Side-chain substitutions in an antibody Fv against a Sinorhizobium Rap1a immunity protein domain-containing protein

Target sequence: MKVANLAMVLMTAASDSQASNGNEINRWCENDPAIAVAYVDGIMDAYATVGPPIDYCPARDVTYGQVRDVVCKWVNDNPEERHRSGALLVPLALSKVWPCED

Starting Fv, numbered sequentially along each chain: VH: QVQLQETGGGLVQPGGSMKISCVTSGFDISRFIFSWVRQSPGKGLEWVAEITSKSNKYTTYYAPSVKGRFTVSRDDSQNMVYLQMNNLRAEDTGIYYCAQHYPFGIGPQYWGQGTTVTVSS VL: DIVLTQTPLTLPVSPGQRATISCRASQSLYVDGSDALNWYQQKPGQPPKLLVHAATLLVSGVPARFSGSGSGTDFTLTIHPVEPEDFATYYCQQAYGLSYTFGGGTKLEIK

A model of the two together, with the target as the first chain:
Amino acid sequence: MKVANLAMVLMTAASDSQASNGNEINRWCENDPAIAVAYVDGIMDAYATVGPPIDYCPARDVTYGQVRDVVCKWVNDNPEERHRSGALLVPLALSKVWPCED
Amino acid sequence: QVQLQETGGGLVQPGGSMKISCVTSGFDISRFIFSWVRQSPGKGLEWVAEITSKSNKYTTYYAPSVKGRFTVSRDDSQNMVYLQMNNLRAEDTGIYYCAQHYPFGIGPQYWGQGTTVTVSS
Amino acid sequence: DIVLTQTPLTLPVSPGQRATISCRASQSLYVDGSDALNWYQQKPGQPPKLLVHAATLLVSGVPARFSGSGSGTDFTLTIHPVEPEDFATYYCQQAYGLSYTFGGGTKLEIK
């Protein structure tokens, strides 16, 4: 039931990940935290797959719950940015909390 | 495109030492975690060692079966990851893969083709 | 260390059918929002390829006929429908502990 619904929503969210914005992320953060995790992971996976260096460097023991909470907090705290693409907002939020060392 | 290539495998006697290398490709590998994973017919896939990113201070982790005998290291300026293997045993025989992880410990994602290490008299 | 037990060892299946592969962990792999369990596919002469991470999250580029499910100690990889290119060995792997471990593998064979 929930697993089947989650898989269908994940596939829809993945297909819409480039079009989804901060308003949709914020709604998922409040109502559907598992969908928020899946969306954030999809963006992170896309960046890791493309090949450029990622802009964030979390520690080995960082959890998906922490990643979700960081993105959700940033989106909640920055309502003026919510119209922007999740593909931009996710790495932006993560890089402010876990910057890479130069 | 992430590409990894292992070198330096071969035949070594029990009790001997060997160093294998992984040539990585990429713009700035200092942001990534790397692992060594080995494979043998008797034991299947076995994670061996990990070295974390520069931001995580290059911390290392080892499987219990190799701790104290193996040392993982890296040279980001040359895009190299290394595995120094000391006091080798027959059970260390296998194909050794170098693998690049996601940024936070999800597990090996991009793998090389492997290099074969044979520990035999 | 965390032991991962895969069943079955060998799974004969016909193309077009459903394949279900199980992985049981000796302790819970749940970590604050997800399960630290990955699935890999390996074909002869090739390195493993990551299919699923965090138990349920499909890696980009992996066909939708693959899905991961389960939580805690019991995990499943499902392939439906099975395609000819899917005949391979499948491994689960835990990323919960300081030492990662793999399951023993399940060989998916043509029936």

All structures and binding outcomes described here were computed, not measured.

1. The first round combined heavy Asp28Ile in CDR-H1 with heavy Ser53Arg in CDR-H2. Asp28 had grazed target Pro53, and Ser53 had no lasting contact. The pair ranked better and became the running best. Ile28 remained peripheral, while Arg53 lay against target Cys57 and hydrogen-bonded to the Pro58 backbone, suggesting that a longer side chain helped by reaching this loop.

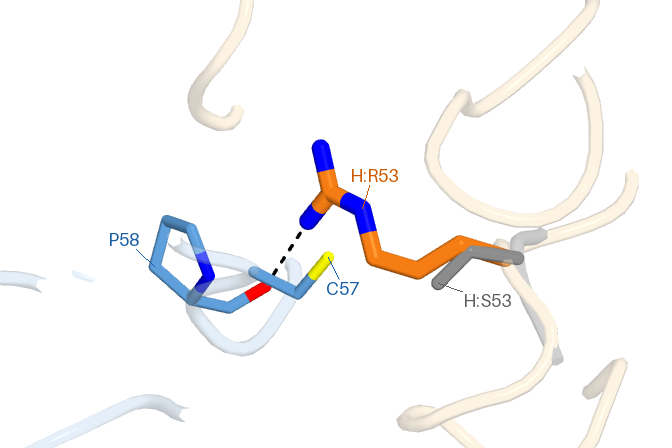
Heavy Ser53Arg beside target Cys57 and Pro58, with the old side chain gray, the new one orange and target residues blue. The close-ups each come from a single predicted structure, whose polar contacts are dashed; the description keeps to bonds found in a majority of the models.

2. Heavy Phe32Tyr (CDR-H1) and light Ser34Thr (CDR-L1) altered residues resting against target Ile54 and Tyr64, respectively. Predicted affinity increased, and both were kept. These contacts persisted, and Tyr32 added a hydrogen bond to the Ile54 backbone. Its hydroxyl plausibly supplied a polar anchor without sacrificing ring packing, although Thr34 may have contributed.

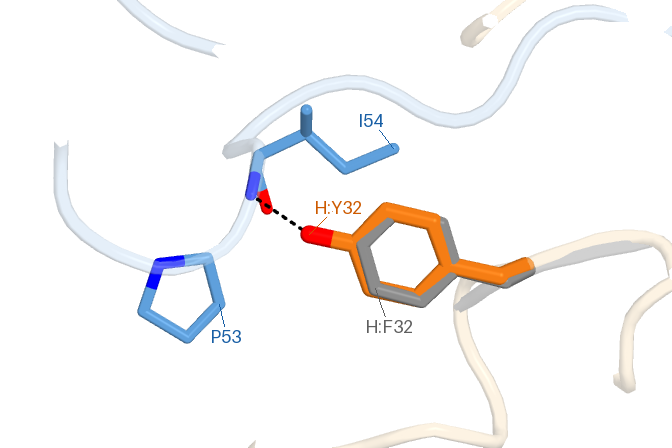
Heavy Phe32Tyr beside target Pro53 and Ile54.

3. In CDR-L2, light Leu57Gly replaced a side chain covering target Ala38 and Asp41, and light Ser60Asp changed a residue whose backbone bonded to target Asp45. The design was inferior by the score and was dropped. Gly57 lost contact, while Asp60 kept the backbone bond but brought its negative charge near Asp45. Lost packing and repulsion were both plausible costs.

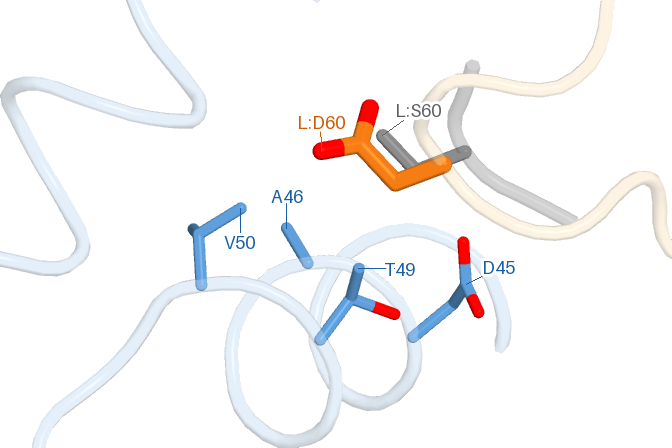
Light Ser60Asp near target Asp45 and Thr49.

4. Light Val31Leu (CDR-L1) enlarged a residue touching target Thr63, and light Tyr100Glu (CDR-L3) replaced one brushing target Arg60. The ranking was essentially unchanged, so the running best stood. Leu31 still met Thr63, and Glu100 formed a salt bridge with Arg60. The cost of removing water from the charges may have offset their attraction.

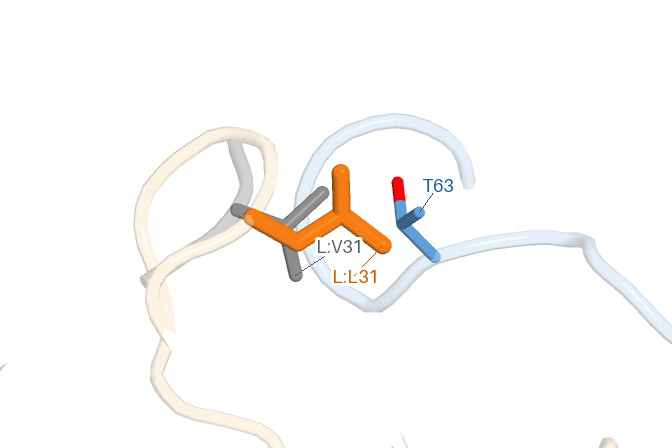
Light Val31Leu beside target Thr63.

5. Heavy Gly105Glu (CDR-H3) was paired with light Asp32Gly (CDR-L1). Gly105 had skimmed target Arg60 and Val62, while Asp32 had hydrogen-bonded to Thr63 and rested against it and Gly65. The pair came out behind in the prediction and was discarded. Glu105 gained a backbone bond to Val62 and contact with Thr63, but Gly32 retained only glancing contacts, a loss that perhaps outweighed the gain.

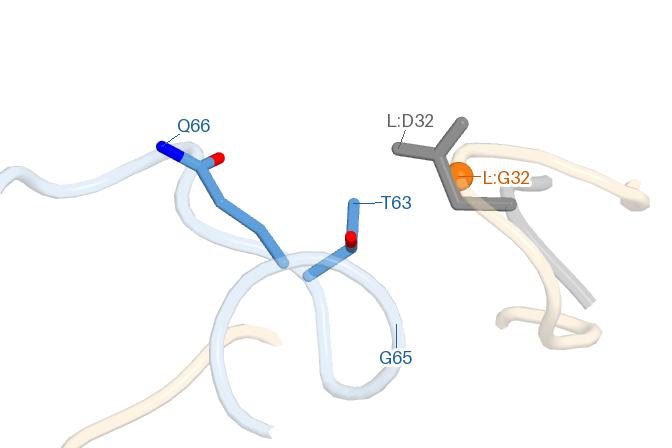
Light Asp32Gly near target Thr63, Gly65 and Gln66.

6. Heavy Phe104Val (CDR-H3) shrank a side chain lodged among target Met44, Pro58, Tyr64 and Val67, and light Gly97Lys (CDR-L3) changed a residue just reaching target Arg60. Superior by the score, this design became the running best. Val104 gave up Pro58, kept the other hydrophobic partners and bonded to Tyr64 through its backbone. Heavy Tyr102 also gained contact with Tyr64. The smaller residue may have let the loop settle better, though an indirect effect of Lys97, which had no stable target contact, could not be excluded.

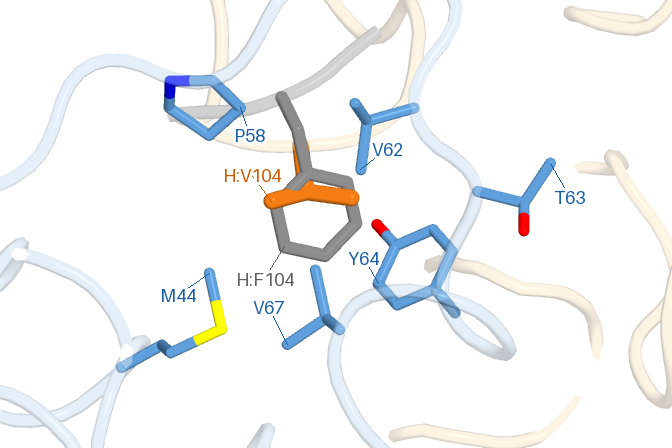
Heavy Phe104Val among target Met44, Pro58, Tyr64 and Val67.

7. Heavy Asn56Lys (CDR-H2) and heavy Pro103Arg (CDR-H3) replaced, respectively, a hydrogen-bond partner of the target Pro58 backbone and a neighbor of target Ile54. Predicted affinity decreased, and neither was kept. Arg103 formed salt bridges with target Asp41 and Asp45, but heavy Tyr102 lost its bonds to Asp41, and Lys56 merely touched Ala59. The new charge pairs apparently did not repay the lost hydrogen bonds.

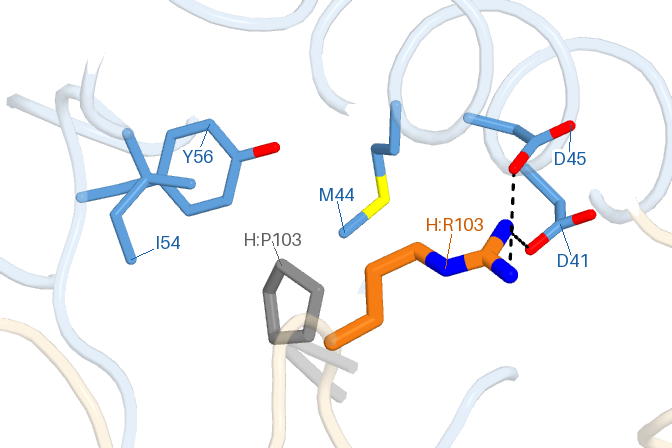
Heavy Pro103Arg near target Asp41, Met44, Asp45 and Ile54.

8. Heavy Tyr102Arg and heavy Val104Thr both lay in CDR-H3. Tyr102 had bonded to the target's Asp41 side chain and the Asp41 and Asp45 backbones, and had leaned against Asp45 and Tyr64. Val104 had occupied the hydrophobic patch. The design ranked worse and was set aside. Arg102 paired with Asp41 and hydrogen-bonded to Tyr64 but lacked the backbone bonds, while Thr104 lost Val67, probably being too polar for the patch.

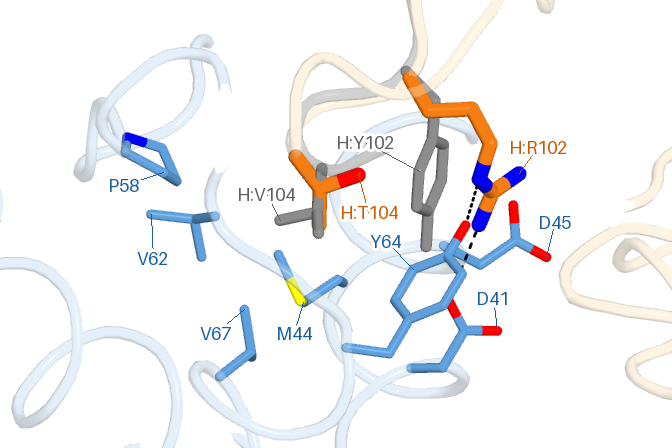
Heavy Val104Thr and Tyr102Arg near target Asp41, Met44, Asp45, Tyr64 and Val67.

9. Light Ala54Val and light Leu57Ile changed CDR-L2 residues touching target Tyr64 and target Ala38 and Asp41, respectively. The result was inferior by the score, leaving the running best in place. Both kept their partners, so their own contacts did not explain the decline. Branching near the backbone may have shifted the fit, since heavy Tyr102 and light Asp32 lost bonds to the target backbone.

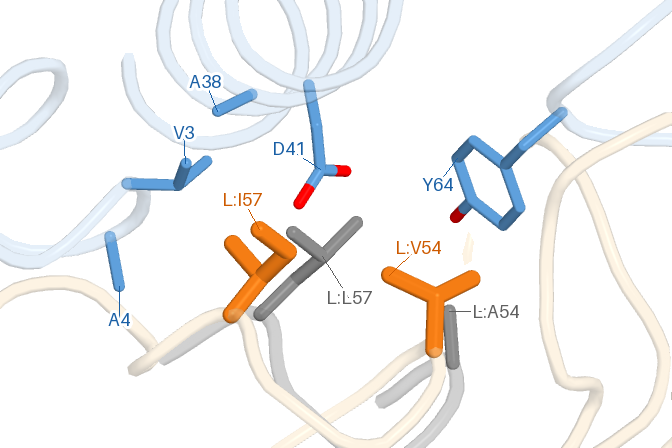
Light Leu57Ile and Ala54Val near target Ala38, Asp41 and Tyr64.

10. Heavy Thr52Asp (CDR-H2) altered a residue lying against target Arg60, while heavy Tyr102Arg again replaced the tyrosine bonded to Asp41 and Asp45. This design ranked far worse and was dropped. Arg102 formed salt bridges with both aspartates, but Asp52 only grazed Arg60. Heavy Tyr32 and Tyr110 lost bonds to the target backbone, and heavy Lys57 lost its salt bridge with target Glu101, suggesting widespread disturbance.

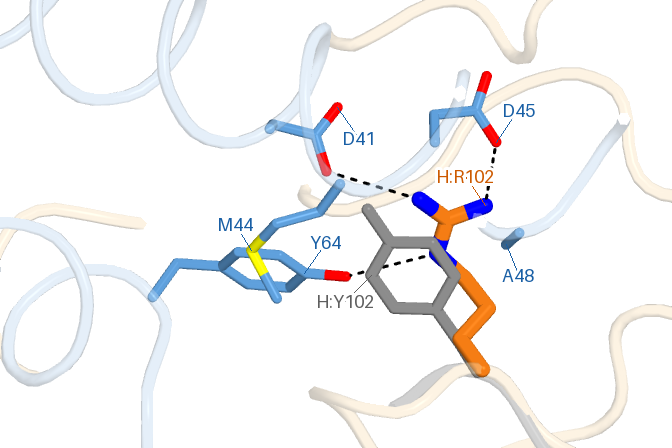
Heavy Tyr102Arg near target Asp41, Asp45 and Tyr64.

11. Heavy Val104Ile enlarged the residue facing target Met44, Tyr64 and Val67, and light Val31Ile enlarged one now only brushing target Thr63. The pair came out level in the prediction and was not adopted. Ile104 reached Pro58 but lacked the backbone bond to Tyr64, and Ile31 met Thr63 more fully. The patch seemed to tolerate either aliphatic residue.

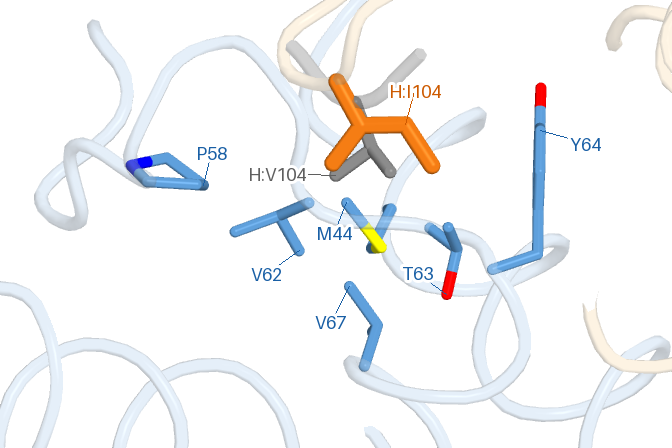
Heavy Val104Ile among target Met44, Pro58, Tyr64 and Val67.

12. Heavy Ser55Asp (CDR-H2) changed a neighbor of target Glu101, and heavy Tyr110Phe (CDR-H3) removed a hydroxyl from a residue bonded to the target Ala48 backbone. Predicted affinity decreased, and the running best stood. Phe110 could not keep that bond. Asp55 stayed against Glu101, while heavy Lys57 lost its salt bridge there, perhaps because of the added negative charge.

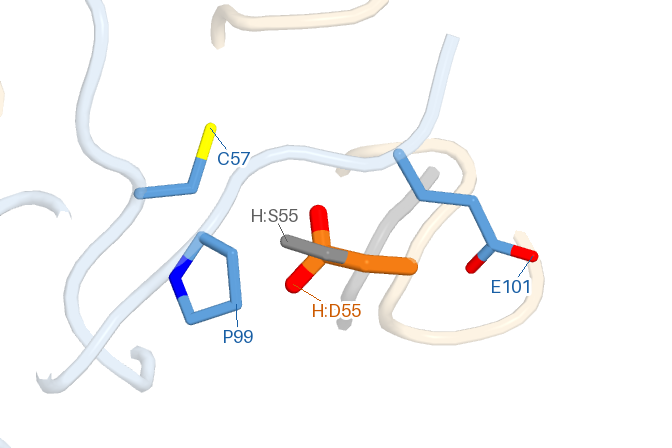
Heavy Ser55Asp near target Cys57, Pro99 and Glu101.

13. Light Leu57Thr revisited the contact with target Ala38 and Asp41, alongside light Leu98Phe (CDR-L3), at the fringe of target Arg60. The design came out behind in the prediction and was discarded. Phe98 remained marginal. Thr57 hydrogen-bonded to Asp41 but left Ala38, and heavy Tyr102 lost its Asp41 bonds. Leucine's shape probably suited this helix better.

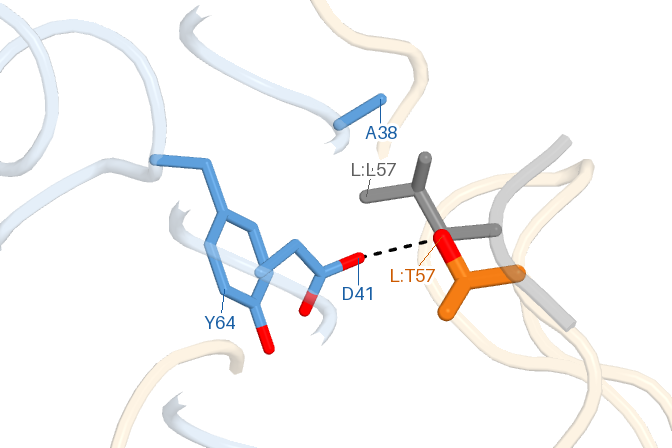
Light Leu57Thr near target Ala38, Asp41 and Tyr64.

14. Heavy Asn56Gly removed the side chain bonded to the target Pro58 backbone, and heavy Tyr102Arg replaced the tyrosine spanning Asp41, Asp45 and Tyr64. The pair ranked worse and was not kept. Gly56 lost contact, and Arg102 again paired with both aspartates. Although never tried alone, arginine had accompanied a decline with each partner, suggesting that salt bridges were a poor exchange for tyrosine's packing and backbone bonds.

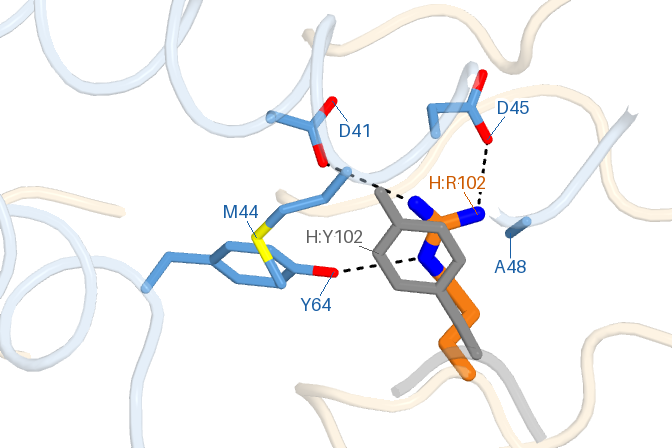
Heavy Tyr102Arg beside target Asp41, Asp45 and Tyr64.

15. Heavy Ser55Thr, beside target Glu101, was combined with light Ser60Asp, where serine now bonded to target Asp45 through both backbone and side chain. The design was inferior by the score and was dropped. Thr55 gained contact with Cys57 and a bond to the Glu101 backbone. Asp60 lost the side-chain bond and, as in round 3, placed like charges together, the likelier cause.

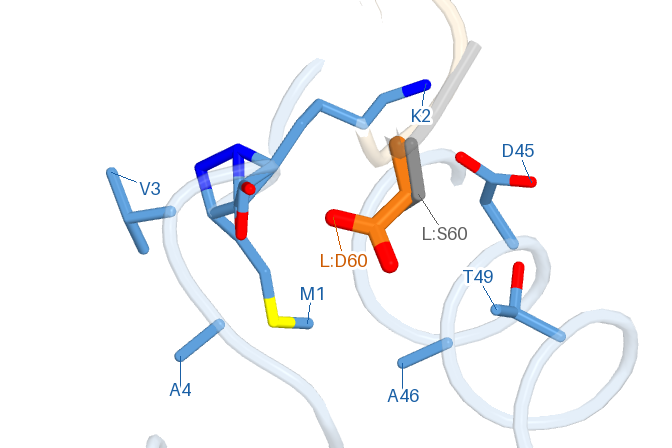
Light Ser60Asp near target Asp45, Ala46 and Thr49.

16. Heavy Val104Ser changed the residue seated against target Met44, Tyr64 and Val67, and light Leu58Ile (CDR-L2) changed one skimming target Asp45. Predicted affinity decreased, so the running best remained. Ile58 stayed peripheral, while Ser104 made only faint contacts and heavy Tyr102 lost its hold on Asp41 and Tyr64. Serine was probably too small and polar for the patch.

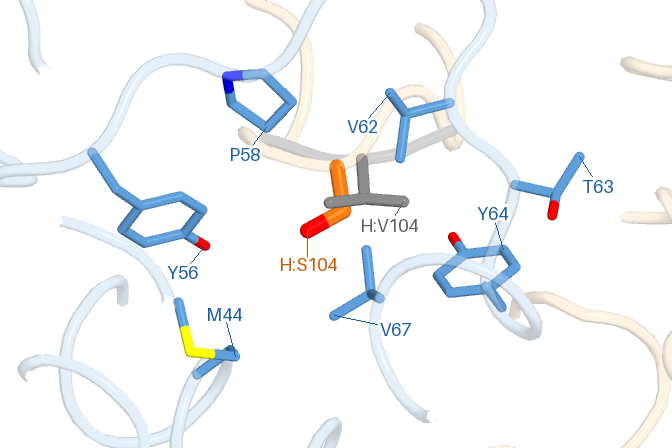
Heavy Val104Ser near target Met44, Tyr64 and Val67.

17. Heavy Tyr32Gln and heavy Arg53Tyr replaced residues bonded to the backbones of target Ile54 and Pro58, respectively. The pair came out far behind in the prediction and was discarded. Tyr53 preserved the Pro58 bond and the Cys57 contact, whereas Gln32 scarcely reached Ile54. Losing the ring and hydroxyl at position 32 was the more evident cost, though the lost charge at 53 may also have mattered.

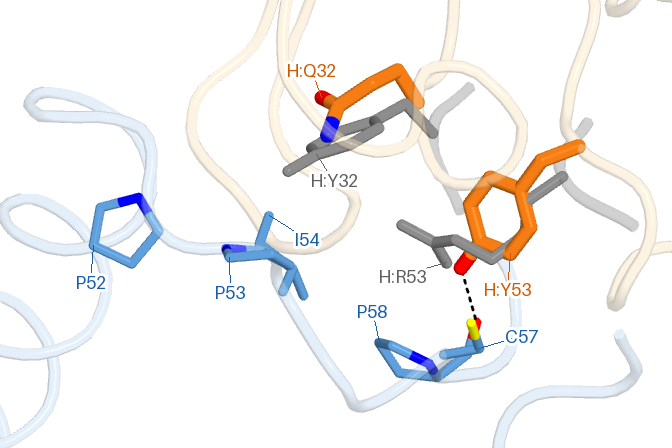
Heavy Arg53Tyr and Tyr32Gln near target Ile54, Cys57 and Pro58.

The best design overall came from round 6 and carried heavy Asp28Ile, Phe32Tyr, Ser53Arg and Phe104Val with light Ser34Thr and Gly97Lys. It ranked far better than the start, with a confidently predicted interface.

Final Fv: VH: QVQLQETGGGLVQPGGSMKISCVTSGFIISRYIFSWVRQSPGKGLEWVAEITRKSNKYTTYYAPSVKGRFTVSRDDSQNMVYLQMNNLRAEDTGIYYCAQHYPVGIGPQYWGQGTTVTVSS VL: DIVLTQTPLTLPVSPGQRATISCRASQSLYVDGTDALNWYQQKPGQPPKLLVHAATLLVSGVPARFSGSGSGTDFTLTIHPVEPEDFATYYCQQAYKLSYTFGGGTKLEIK

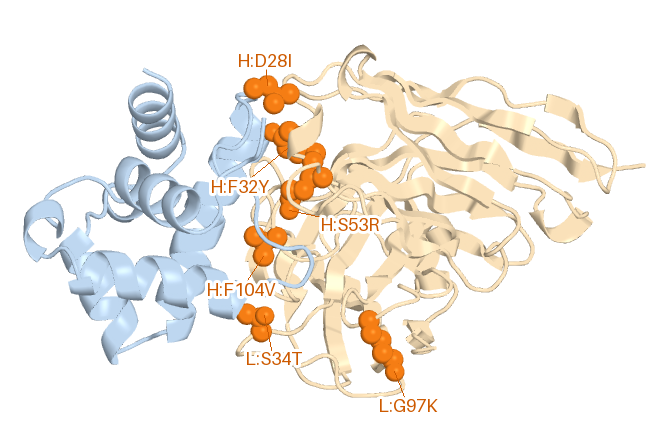
The final complex, with the target pale blue, the binder pale orange and side chains that differ from the start as orange spheres.

Because substitutions came in pairs, individual preferences remained inferences. The predictions favored a compact hydrophobic residue, valine or isoleucine, at heavy 104 against target Met44, Tyr64 and Val67. They also favored hydrogen bonds to the target backbone: heavy Tyr32 to Ile54, heavy Arg53 and Asn56 to Pro58, heavy Tyr102 to Asp41 and Asp45, and heavy Tyr110 to Ala48. Light Leu57 against Ala38 and Asp41, light Asp32 at Thr63, small light residues 34 and 54 beside Tyr64, and heavy Glu50 paired with Arg60 supported this core.

The predictions disfavored polar residues at heavy 104, glycine in place of contacting side chains, and added acidic residues beside target Asp45 or Glu101. Although the target was acidic around Asp41 and Asp45, designs that placed arginine there ranked worse than those that preserved heavy Tyr102's packing and hydrogen bonds.